# An antibody Fv on the helical face of FliT

The binder covers a helical surface of the flagellar protein FliT from Rhodovibrio. Most of this surface lies near the N-terminus, where acidic side chains mix with arginines and small nonpolar patches, and neighbouring helical segments supply its edges. All structures and outcomes here come from computational prediction, so real binding may differ.

Target sequence: MTASSTDSAIDTRLDDLLAEARGIENALAAGHEQDATELETGIQNICTDIAALPRESARTYLPRLQDLTDALDRISGTMRGRLDGLSAELKQHGARKTAVRAYGKAGSTSSTPTGRR

Starting design: VH: EVQLQESGPSLVKPSQTLSLTCSVTGDSITKVYWSWIRKFPGNKLEYMGYIKQSGSTYYHPSLKSRISITRDTSKNQYYLQLNSVTTEDTATYYCARSAVDYWGQGTSVTVSS VL: DIVLTQSPATLSVTPGDSVSLSCRASQSVVDYLHWYQQKSHESPRLLIKYASTLASGIPSRFSGSGSGTDFTLSINSVETEDFGMYFCQQRLGGPITFGGGTKLEIK

Computed backbone of the complex, before any changes:
């Protein structure tokens, strides 16, 4: 594997992100707190790098990239549900809490940045 | 070409701390996850954990109370520290890139009085 | 933890034979199953990733198949350089685990 360091590392980076995403999902299912900020950043970066590859090369990563984005969507949904519950509790005390989209799309929702409700 | 090389003591006494270094060439440790794996006598492999670019780590649950993985990005090195070793920690220790697509040569560590 | 059970523990063959090595997972790992070869006095080498994708530089006589819980590594026409240990690894998530290995030896 002697392609450019970016090309040769993409398989490895993708494998790492997939393992991390599954680990976060398992920990969330077990009721543990998780921070998905690094995962989201890593996914954004690898998507950018894959998009810069020749189309034929980029297509070889699509199945694993889809698995990764599906896992991120599940993680985001679980964390959003927990945040909504906490926000409801904090509303009784007049506290305003800004949900950090550390693992999801921009804005205060789980939707796409341009798909605001 | 990515190359990994383990270094450290080959003999450690029980209750002491095992400290190993992995030196990486041909890739930057800041790009991907970097792992430690060990192979026990009898060919059983155990994935011990990894470190990310940020310094965040994952550890096998059975080791979590006594393992530490750290790195020095300026030296392109990462480290294993395993506390309170017993004879059951006798193994060949490998550093590896990520989910183990590149392995070091391995270093044999014996825990013995 | 997801347990991987490899069988047989030892497989004795003559060069030129074709063989299959089995790996069973205690729960589905989908296709997140990799195969490694380790020859005497060498570090492990990645052969197959994602159940069926041949790693770079690996001869085409190696192939992998399966999904879910049952996986097979096949070697078509074993060569003398192929003798050694073979391990499967899963990394669907949580602790990454390895199988106990199959030793491929000359008959």
């Amino acid at each position: 594997m002697t392609a450019s360091s970016t090309d040769s590392a993409i398989d490895t980076r993708l494998d790492d992100l997939l393992a991390e995403a599954r680990g976060i999902e398992n920990a969330l299912a077990a009721g543990h707190e998780q921070d998905a900020t690094e995962l989201e950043t890593g996914i954004q970066n690898i998507c950018t790098d894959i998009a810069a590859l020749p189309r034929e090369s980029a297509r070889t990563y699509l199945p694993r990239l889809q698995d990764l984005t599906d896992a991120l969507d599940r993680i985001s949904g679980t964390m959003r549900g927990r945040l909504d519950g906490l926000s409801a509790e904090l509303k009784q005390h007049g506290a305003r809490k800004t949900a950090v989209r550390a693992y999801g799309k921009a804005g205060s929702t789980s939707s796409t940045p341009t798909g605001r409700r | 070409e990515v190359q990994l090389q383990e270094s450290g003591p080959s003999l450690v006494k029980p209750s002491q701390t095992l400290s190993l270094t992995c030196s990486v060439t041909g890739d930057s440790i800041t790009k991907v996850y970097w792992s430690w794996i060990r192979k026990f006598p009898g060919n059983k492999l155990e994935y011990m954990g990894y470190i990310k670019q940020s310094g965040s780590t994952y550890y096998h649950p059975s080791l979590k109370s006594r393992i530490s993985i750290t790195r020095d990005t300026s030296k392109n090195q990462y480290y294993l520290q395993l506390n309170s070793v017993t004879t059951e920690d006798t193994a060949t220790y490998y550093c590896a890139r990520s989910a183990v697509d590149y392995w070091g040569q391995g270093t044999s560590v014996t825990v013995s009085s | 933890d997801i347990v991987l059970t490899q069988s047989p523990a030892t497989l004795s063959v003559t060069p030129g034979d074709s063989v299959s090595l089995s790996c069973r997972a205690s729960q589905s790992v989908v296709d997140y199953l990799h195969w490694y070869q380790q020859k005497s006095h060498e570090s492990p080498r990645l052969l197959i990733k994602y159940a069926s994708t041949l790693a770079s530089g690996i001869p085409s006589r190696f192939s992998g198949s399966g999904s879910g819980t049952d996986f097979t590594l096949s070697i078509n026409s074993v060569e003398t350089e192929d003798f050694g240990m073979y391990f499967c690894q899963q990394r669907l998530g949580g602790p990454i685990t390895f199988g106990g290995g199959t030793k491929l030896e000359i008959k």

Numbering is sequential along each chain. Binder residues carry VH or VL, and residues without a chain label belong to the target.

## VH Tyr33 and the acidic patch

The modeled complex suggests that VH Tyr33Asp loosens binding relative to the starting design. The tyrosine lies against the target's Asp16 and Glu20, hydrogen-bonding to Glu20 and, through its backbone, to Asp16. The variant cannot be placed reliably, perhaps because aspartate removes the ring and brings negative charge to an acidic patch.

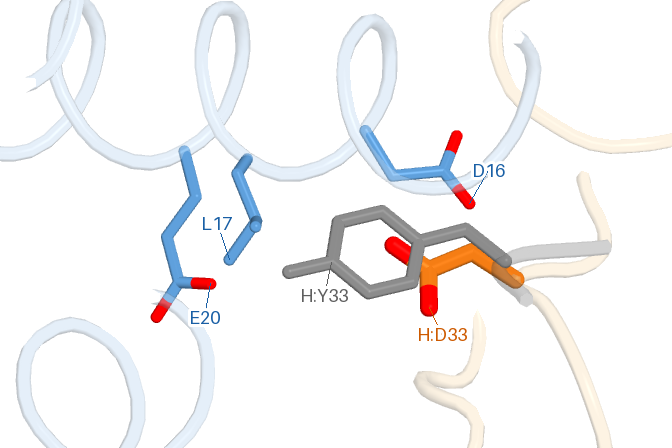
VH Tyr33Asp near Asp16, Leu17 and Glu20, with the old side chain gray, the new one orange and target residues blue. In every panel, a dashed line is a polar contact in that particular model; only those that persist from model to model count as bonds in the text.

Versus the starting design, VH Tyr33Arg/Asp101Ser is probably an equally good binder. Arginine keeps the backbone bond to Asp16 and forms salt bridges with Asp16 and Glu20. However, VH Ser101 gives up the aspartate's hydrogen bond to Thr12, and VH Ser56 loses Glu38. Gains and losses may cancel, and neither edit is kept.

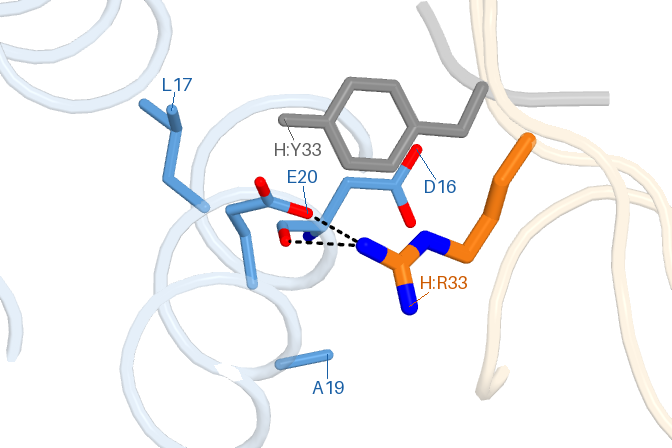
VH Tyr33Arg near Asp16, Leu17, Ala19 and Glu20.

## The CDR3 loops and their neighbours

VH Ser98Tyr with VL Arg91His is likely a large setback. Originally, the serine sits against Thr12 and hydrogen-bonds to Asp16, while the arginine rests on Asp15. No dependable binding position emerges for the variant. Tyrosine may be too bulky so close to the helix, though the histidine could also be responsible.

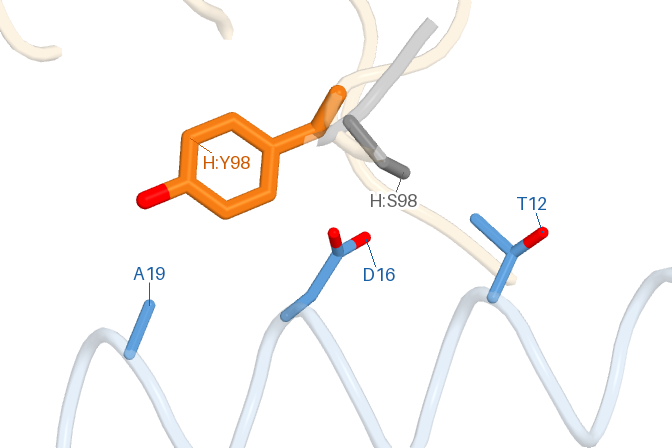
VH Ser98Tyr near Thr12, Asp16 and Ala19.

The predicted outcome for VH Ser98Gly with VL Leu92Tyr, compared with the starting design, is a gain. Glycine only grazes Thr12 and Asp16, but the adjacent VH Ala99 gains a backbone hydrogen bond to Asp16. VL Tyr92 lies against Arg22, as leucine did, and adds backbone hydrogen bonds to Arg22 and Asn26. VL Tyr50 also takes over Leu18 from VL Tyr32. Either edit could be responsible, and both go forward in the best design so far.

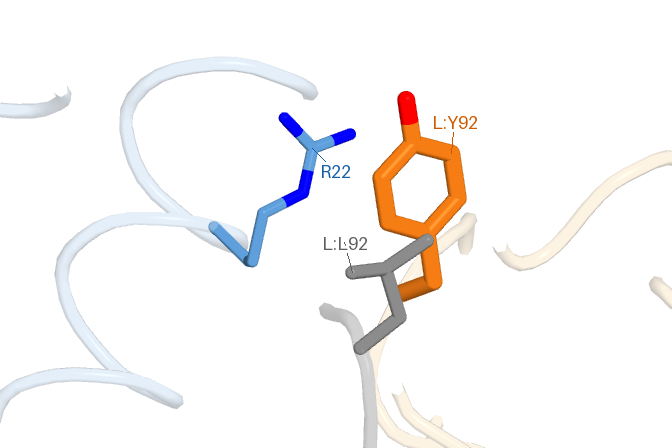
VL Leu92Tyr beside Arg22.

The modeled complex suggests that VH Lys52Arg/Arg97Glu/Ala99Lys with VL Tyr32Leu greatly loosens binding versus the best design so far. The edits touch the VH Lys52 salt bridges to Glu20 and Glu38, the VH Arg97 hydrogen bond to Thr12, the VH Ala99 backbone bond to Asp16 and the VL Tyr32 packing against Arg22. The variant's placement is uncertain, and no single cause can be identified.

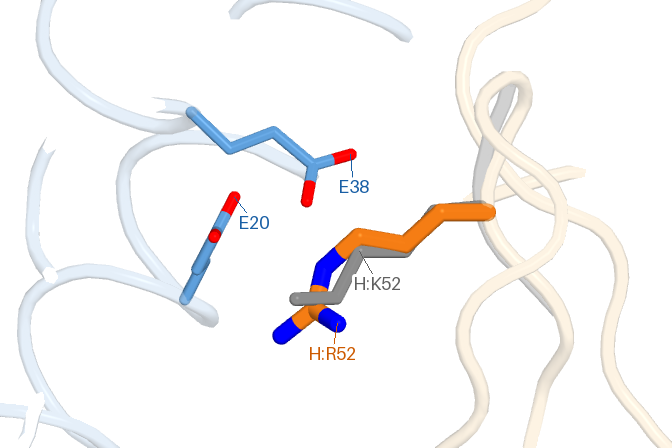
VH Lys52Arg near Glu20 and Glu38, with the variant laid onto the earlier design's pose.

Versus the best design so far, VH Ala99Ile is probably a much stronger binder. The backbone bond to Asp16 remains, and the larger side chain now packs against Asp16 and Ala19. Isoleucine plausibly fills space that alanine leaves open, burying nonpolar surface on the helix. The gain belongs to this edit alone, and it is carried forward.

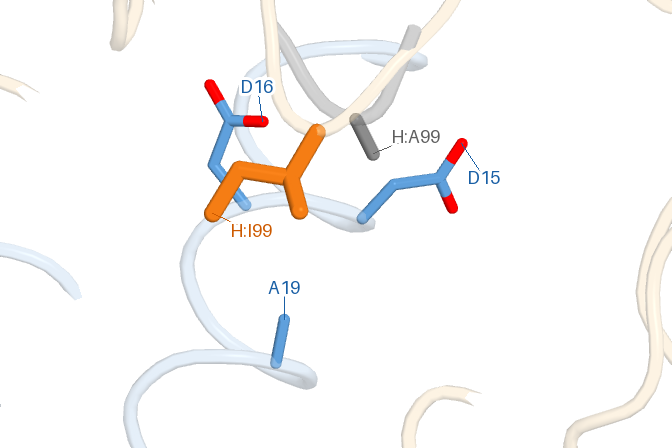
VH Ala99Ile near Asp15, Asp16 and Ala19.

## The light chain around Asp15 and Arg64

VH Lys31Arg with VL Tyr50His/Arg91Ile/Pro95Leu is likely an improvement. VH Arg31 hydrogen-bonds to Thr6, whereas lysine only brushed Arg13. VL His50 keeps the tyrosine's contacts with Asp15 and Arg64 but leaves Leu18. VL Ile91 packs against Leu18 and Asp15, where arginine had made little contact, and position 95 of VL stays clear of the target.

Nearby, VL Tyr32 gains hydrogen bonds to Arg64 and Asp67, while VH Ile99 loses its Asp16 bond and Ala19 packing. A better seated light chain may outweigh those losses, but the credit cannot be divided. All four edits enter the best design so far.

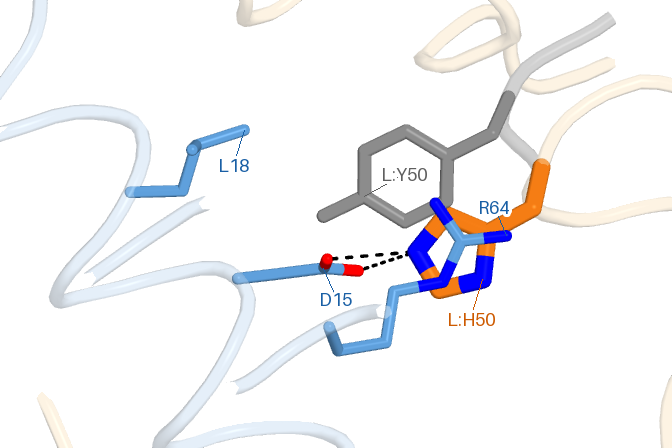
VL Tyr50His near Asp15, Leu18 and Arg64.

The predicted outcome for VH Ser56Leu/Gly98Glu with VL Tyr32Ile/Lys49Ala, against the best design so far, is a large loss. The new side chains cannot reproduce the VH Ser56 bond to Glu38, the VL Tyr32 bonds to Arg64 and Asp67, or the VL Lys49 salt bridge to Asp15. Glutamate also puts negative charge where glycine sat near Asp16. Any of these could explain why the model finds no convincing complex.

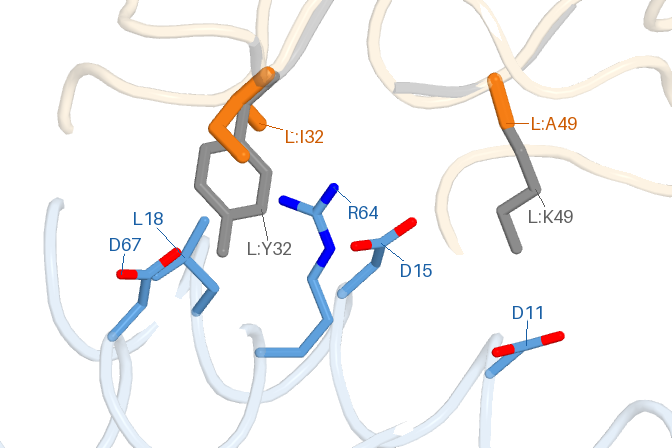
VL Tyr32Ile/Lys49Ala near Asp11, Asp15, Leu18, Arg64 and Asp67, with the variant laid onto the earlier design's pose.

The modeled complex suggests that VL Ile91Glu/Tyr92Pro binds far more loosely than the best design so far. Glutamate touches Ala19 instead of Asp15 and Leu18, and proline loses the packing and backbone bond to Arg22. VL Asp31 and VL Tyr32 both let go of Arg64, the tyrosine turning to Arg22. An acid near Asp15 and a proline restricting the loop are both plausible causes.

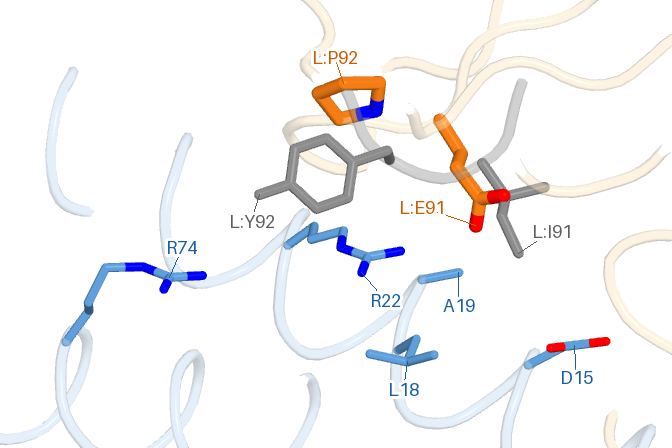
VL Ile91Glu/Tyr92Pro near Asp15, Leu18, Ala19, Arg22 and Arg74.

## Contacts along the N-terminal helix and at Glu38

Versus the best design so far, VH Tyr33Thr/Arg97Tyr with VL Ile91Glu/Ile96Arg is probably a much weaker binder. It replaces the ring on Asp16 and Glu20, the arginine bonded to Thr12 and the isoleucine on Leu18, and adds a charge where VL Ile96 skimmed Ala19. The predicted arrangement is unreliable, so the new contacts cannot be read.

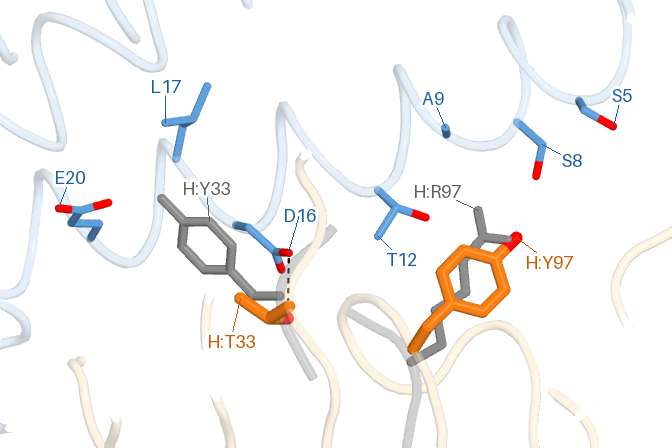
VH Tyr33Thr/Arg97Tyr near Ala9, Thr12, Asp16 and Glu20.

VH Gly26Tyr/Arg97Leu/Gly98Asn with VL Tyr32Leu is likely a major setback. VH Gly26 has no lasting target contact, and VH Gly98 only a marginal one. The leucines, however, cannot make the side-chain hydrogen bonds of VH Arg97 to Thr12 or VL Tyr32 to Arg64 and Asp67. Those losses, or replacing flexible glycines, may be why the variant has no well-defined position.

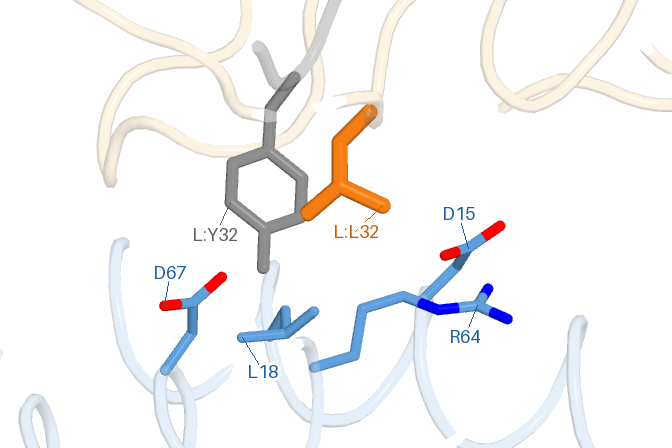
VL Tyr32Leu near Asp15, Leu18, Arg64 and Asp67.

The predicted outcome for VH Ser56Ala, compared with the best design so far, is a wash. Alanine loses the hydrogen bond to Glu38, while VH Ile99 regains its backbone bond to Asp16. The serine's bond seems dispensable, perhaps because VH Lys52 and VH Ser54 also hold Glu38. The edit is not kept.

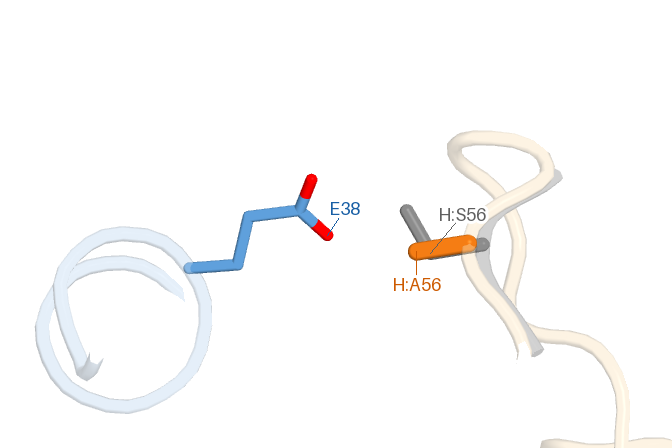
VH Ser56Ala beside Glu38.

## The aromatic contacts and their surroundings

The modeled complex suggests that VL Tyr32Asn/His50Tyr sharply loosens binding versus the best design so far. The binder shifts, and VL Asn32 meets Ala19 and Arg22 instead of Leu18, Arg64 and Asp67. VL Tyr50 leaves the histidine's Arg64 contact and spreads along the helix from Asp15 to Arg22. The VL Asp31 salt bridge to Arg64 also breaks. Tyrosine was accommodated at VL position 50 earlier, so losing VL Tyr32 is the likelier cause, though this remains an inference.

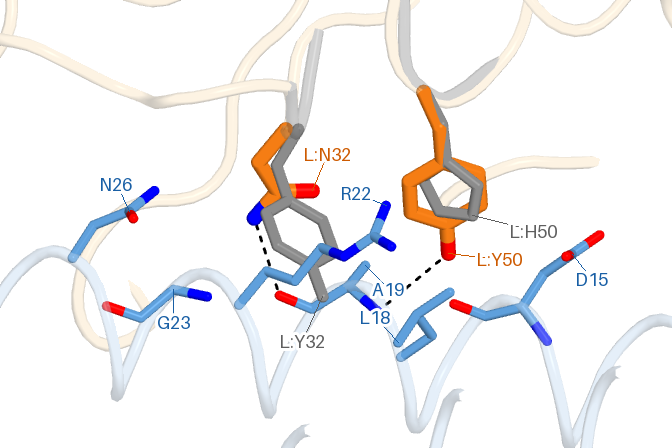
VL Tyr32Asn/His50Tyr near Asp15, Leu18, Ala19 and Arg22, with the old binder laid onto the new pose.

Versus the best design so far, VH Val32Asn with VL Ile91Met is probably the weaker binder. Asparagine gives up the valine's packing on Thr12 and only brushes Arg13, while methionine contacts Ala19 rather than Asp15 and Leu18. The VH Tyr33 backbone bond and the VL Lys49 salt bridge disappear, although VH Ile99 recovers contacts. The branched nonpolar originals may simply fit these sites better.

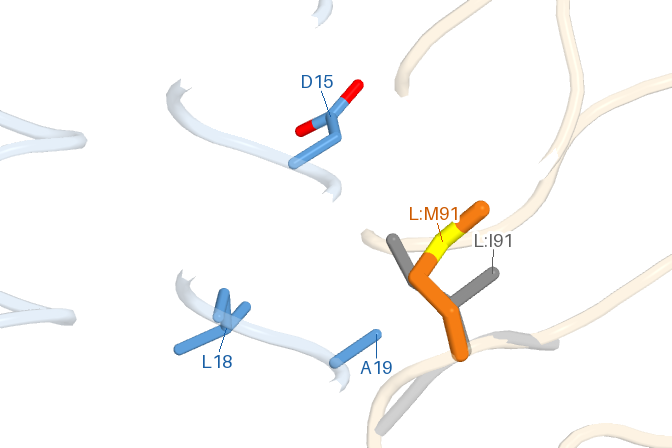
VL Ile91Met near Asp15, Leu18 and Ala19.

VH Tyr33Lys/Arg97Ala with VL Ile91Tyr/Tyr92Gln is likely a severe setback. The replaced residues line the helix, contacting Thr12, Asp15, Asp16, Leu18, Glu20 and Arg22 between them, and the model cannot settle on a complex. Lysine should suit the acidic patch in charge, but that is evidently not enough in this combination.

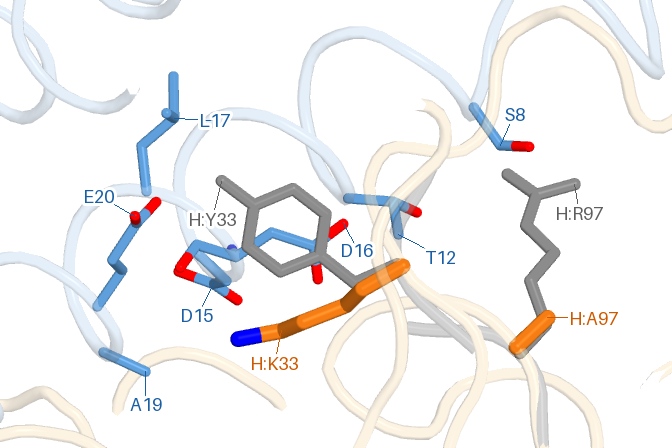
VH Tyr33Lys/Arg97Ala near Thr12, Asp15, Asp16 and Glu20, with the variant laid onto the earlier design's pose.

The predicted outcome for VH Tyr33Gln with VL Tyr32Phe, against the best design so far, is a large loss. Glutamine still touches Asp16 but loses the hydrogen bonds to Asp16 and Glu20. Phenylalanine keeps Leu18 but, lacking a hydroxyl, loses Arg64 and Asp67. The VL Tyr92 backbone bond to Arg22 goes too. The tyrosines' polar contacts appear to matter, although their shares cannot be separated.

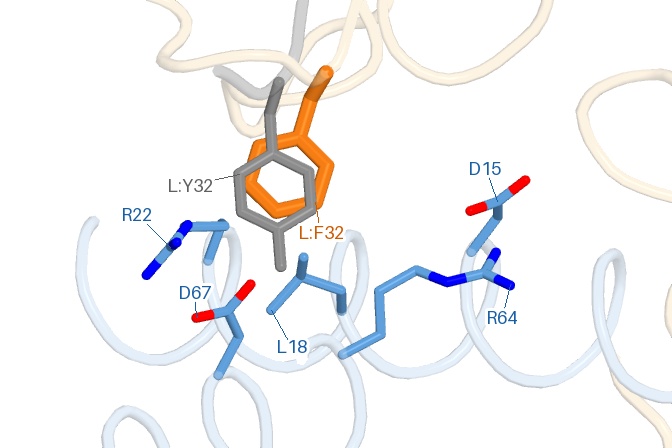
VL Tyr32Phe near Asp15, Leu18, Arg22, Arg64 and Asp67.

## The heavy chain at Ala19 and Thr6

The modeled complex suggests that VH Ile99Leu leaves binding about level with the best design so far. In this background, isoleucine only lightly touches Asp16 and Ala19, and leucine does much the same while also brushing Asp15. Similar nonpolar bulk seems to serve regardless of branching. Isoleucine stays.

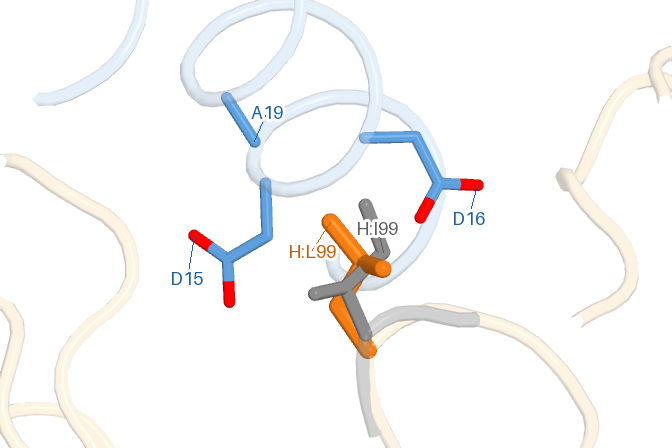
VH Ile99Leu near Asp15, Asp16 and Ala19.

Versus the best design so far, VH Arg31His is probably an equally good binder. Histidine drops the hydrogen bond to Thr6 and just grazes Arg13, while VH Ile99 regains its backbone bond to Asp16. The Thr6 contact at the rim appears to contribute little. Arginine stays.

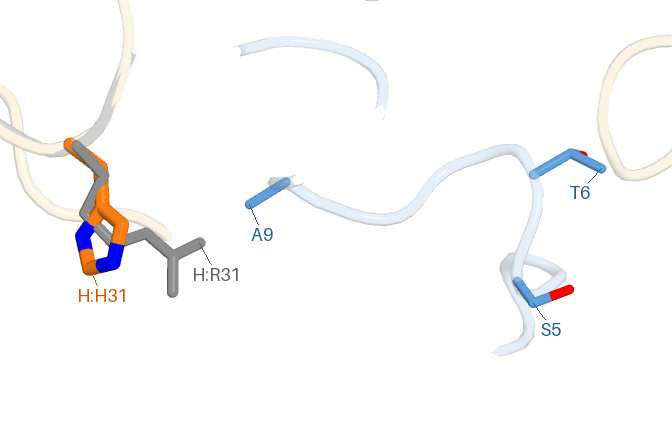
VH Arg31His near Ser5, Thr6 and Ala9.

## What the target wants

The best design overall carries VH Lys31Arg/Ser98Gly/Ala99Ile and VL Tyr50His/Arg91Ile/Leu92Tyr/Pro95Leu. It is predicted to bind far better than the starting design, with a confidently modeled interface.

Final design: VH: EVQLQESGPSLVKPSQTLSLTCSVTGDSITRVYWSWIRKFPGNKLEYMGYIKQSGSTYYHPSLKSRISITRDTSKNQYYLQLNSVTTEDTATYYCARGIVDYWGQGTSVTVSS VL: DIVLTQSPATLSVTPGDSVSLSCRASQSVVDYLHWYQQKSHESPRLLIKHASTLASGIPSRFSGSGSGTDFTLSINSVETEDFGMYFCQQIYGGLITFGGGTKLEIK

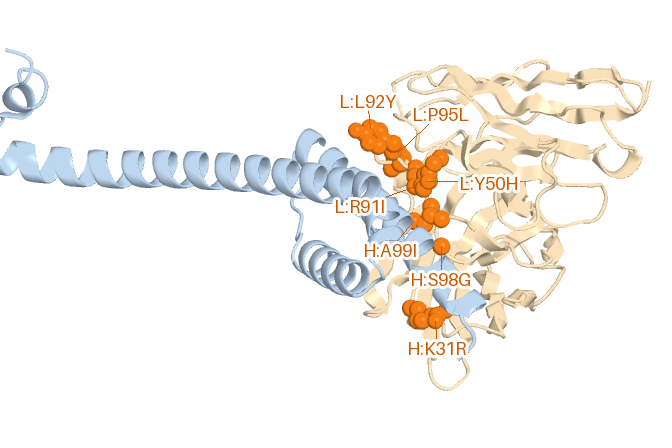
The final complex, with the target pale blue, the binder pale orange and side chains that differ from the start as orange spheres.

The predictions favor hydrogen-bond donors and positive charges facing the target's acids. VH Tyr33 covers Asp16 and Glu20, VH Lys52 bridges Glu20 and Glu38, and VL His34, Lys49 and His50 surround Asp15. Arginine may also serve at VH position 33. Across the interface, VL Tyr32 offers a ring to Leu18 and hydrogen bonds to Arg64 and Asp67, supported by VL Asp31. VH Val32, Arg97 and Asp101 hold Thr12.

Close to the helix, the predictions favor shape and nonpolar packing. The clearest single gain comes from isoleucine at VH position 99, where leucine does about as well. Glycine at VH 98, isoleucine at VL 91 against Leu18, and tyrosine at VL 92 against Arg22 all accompany gains, though only in combinations. VH positions 31 and 56 tolerate losing their hydrogen bonds.

The predictions argue against aspartate at VH position 33. With less certainty, because the edits came in groups, they also discourage acids at VL 91, larger residues at VH 98, proline at VL 92, and replacing VH Arg97 or VL Tyr32.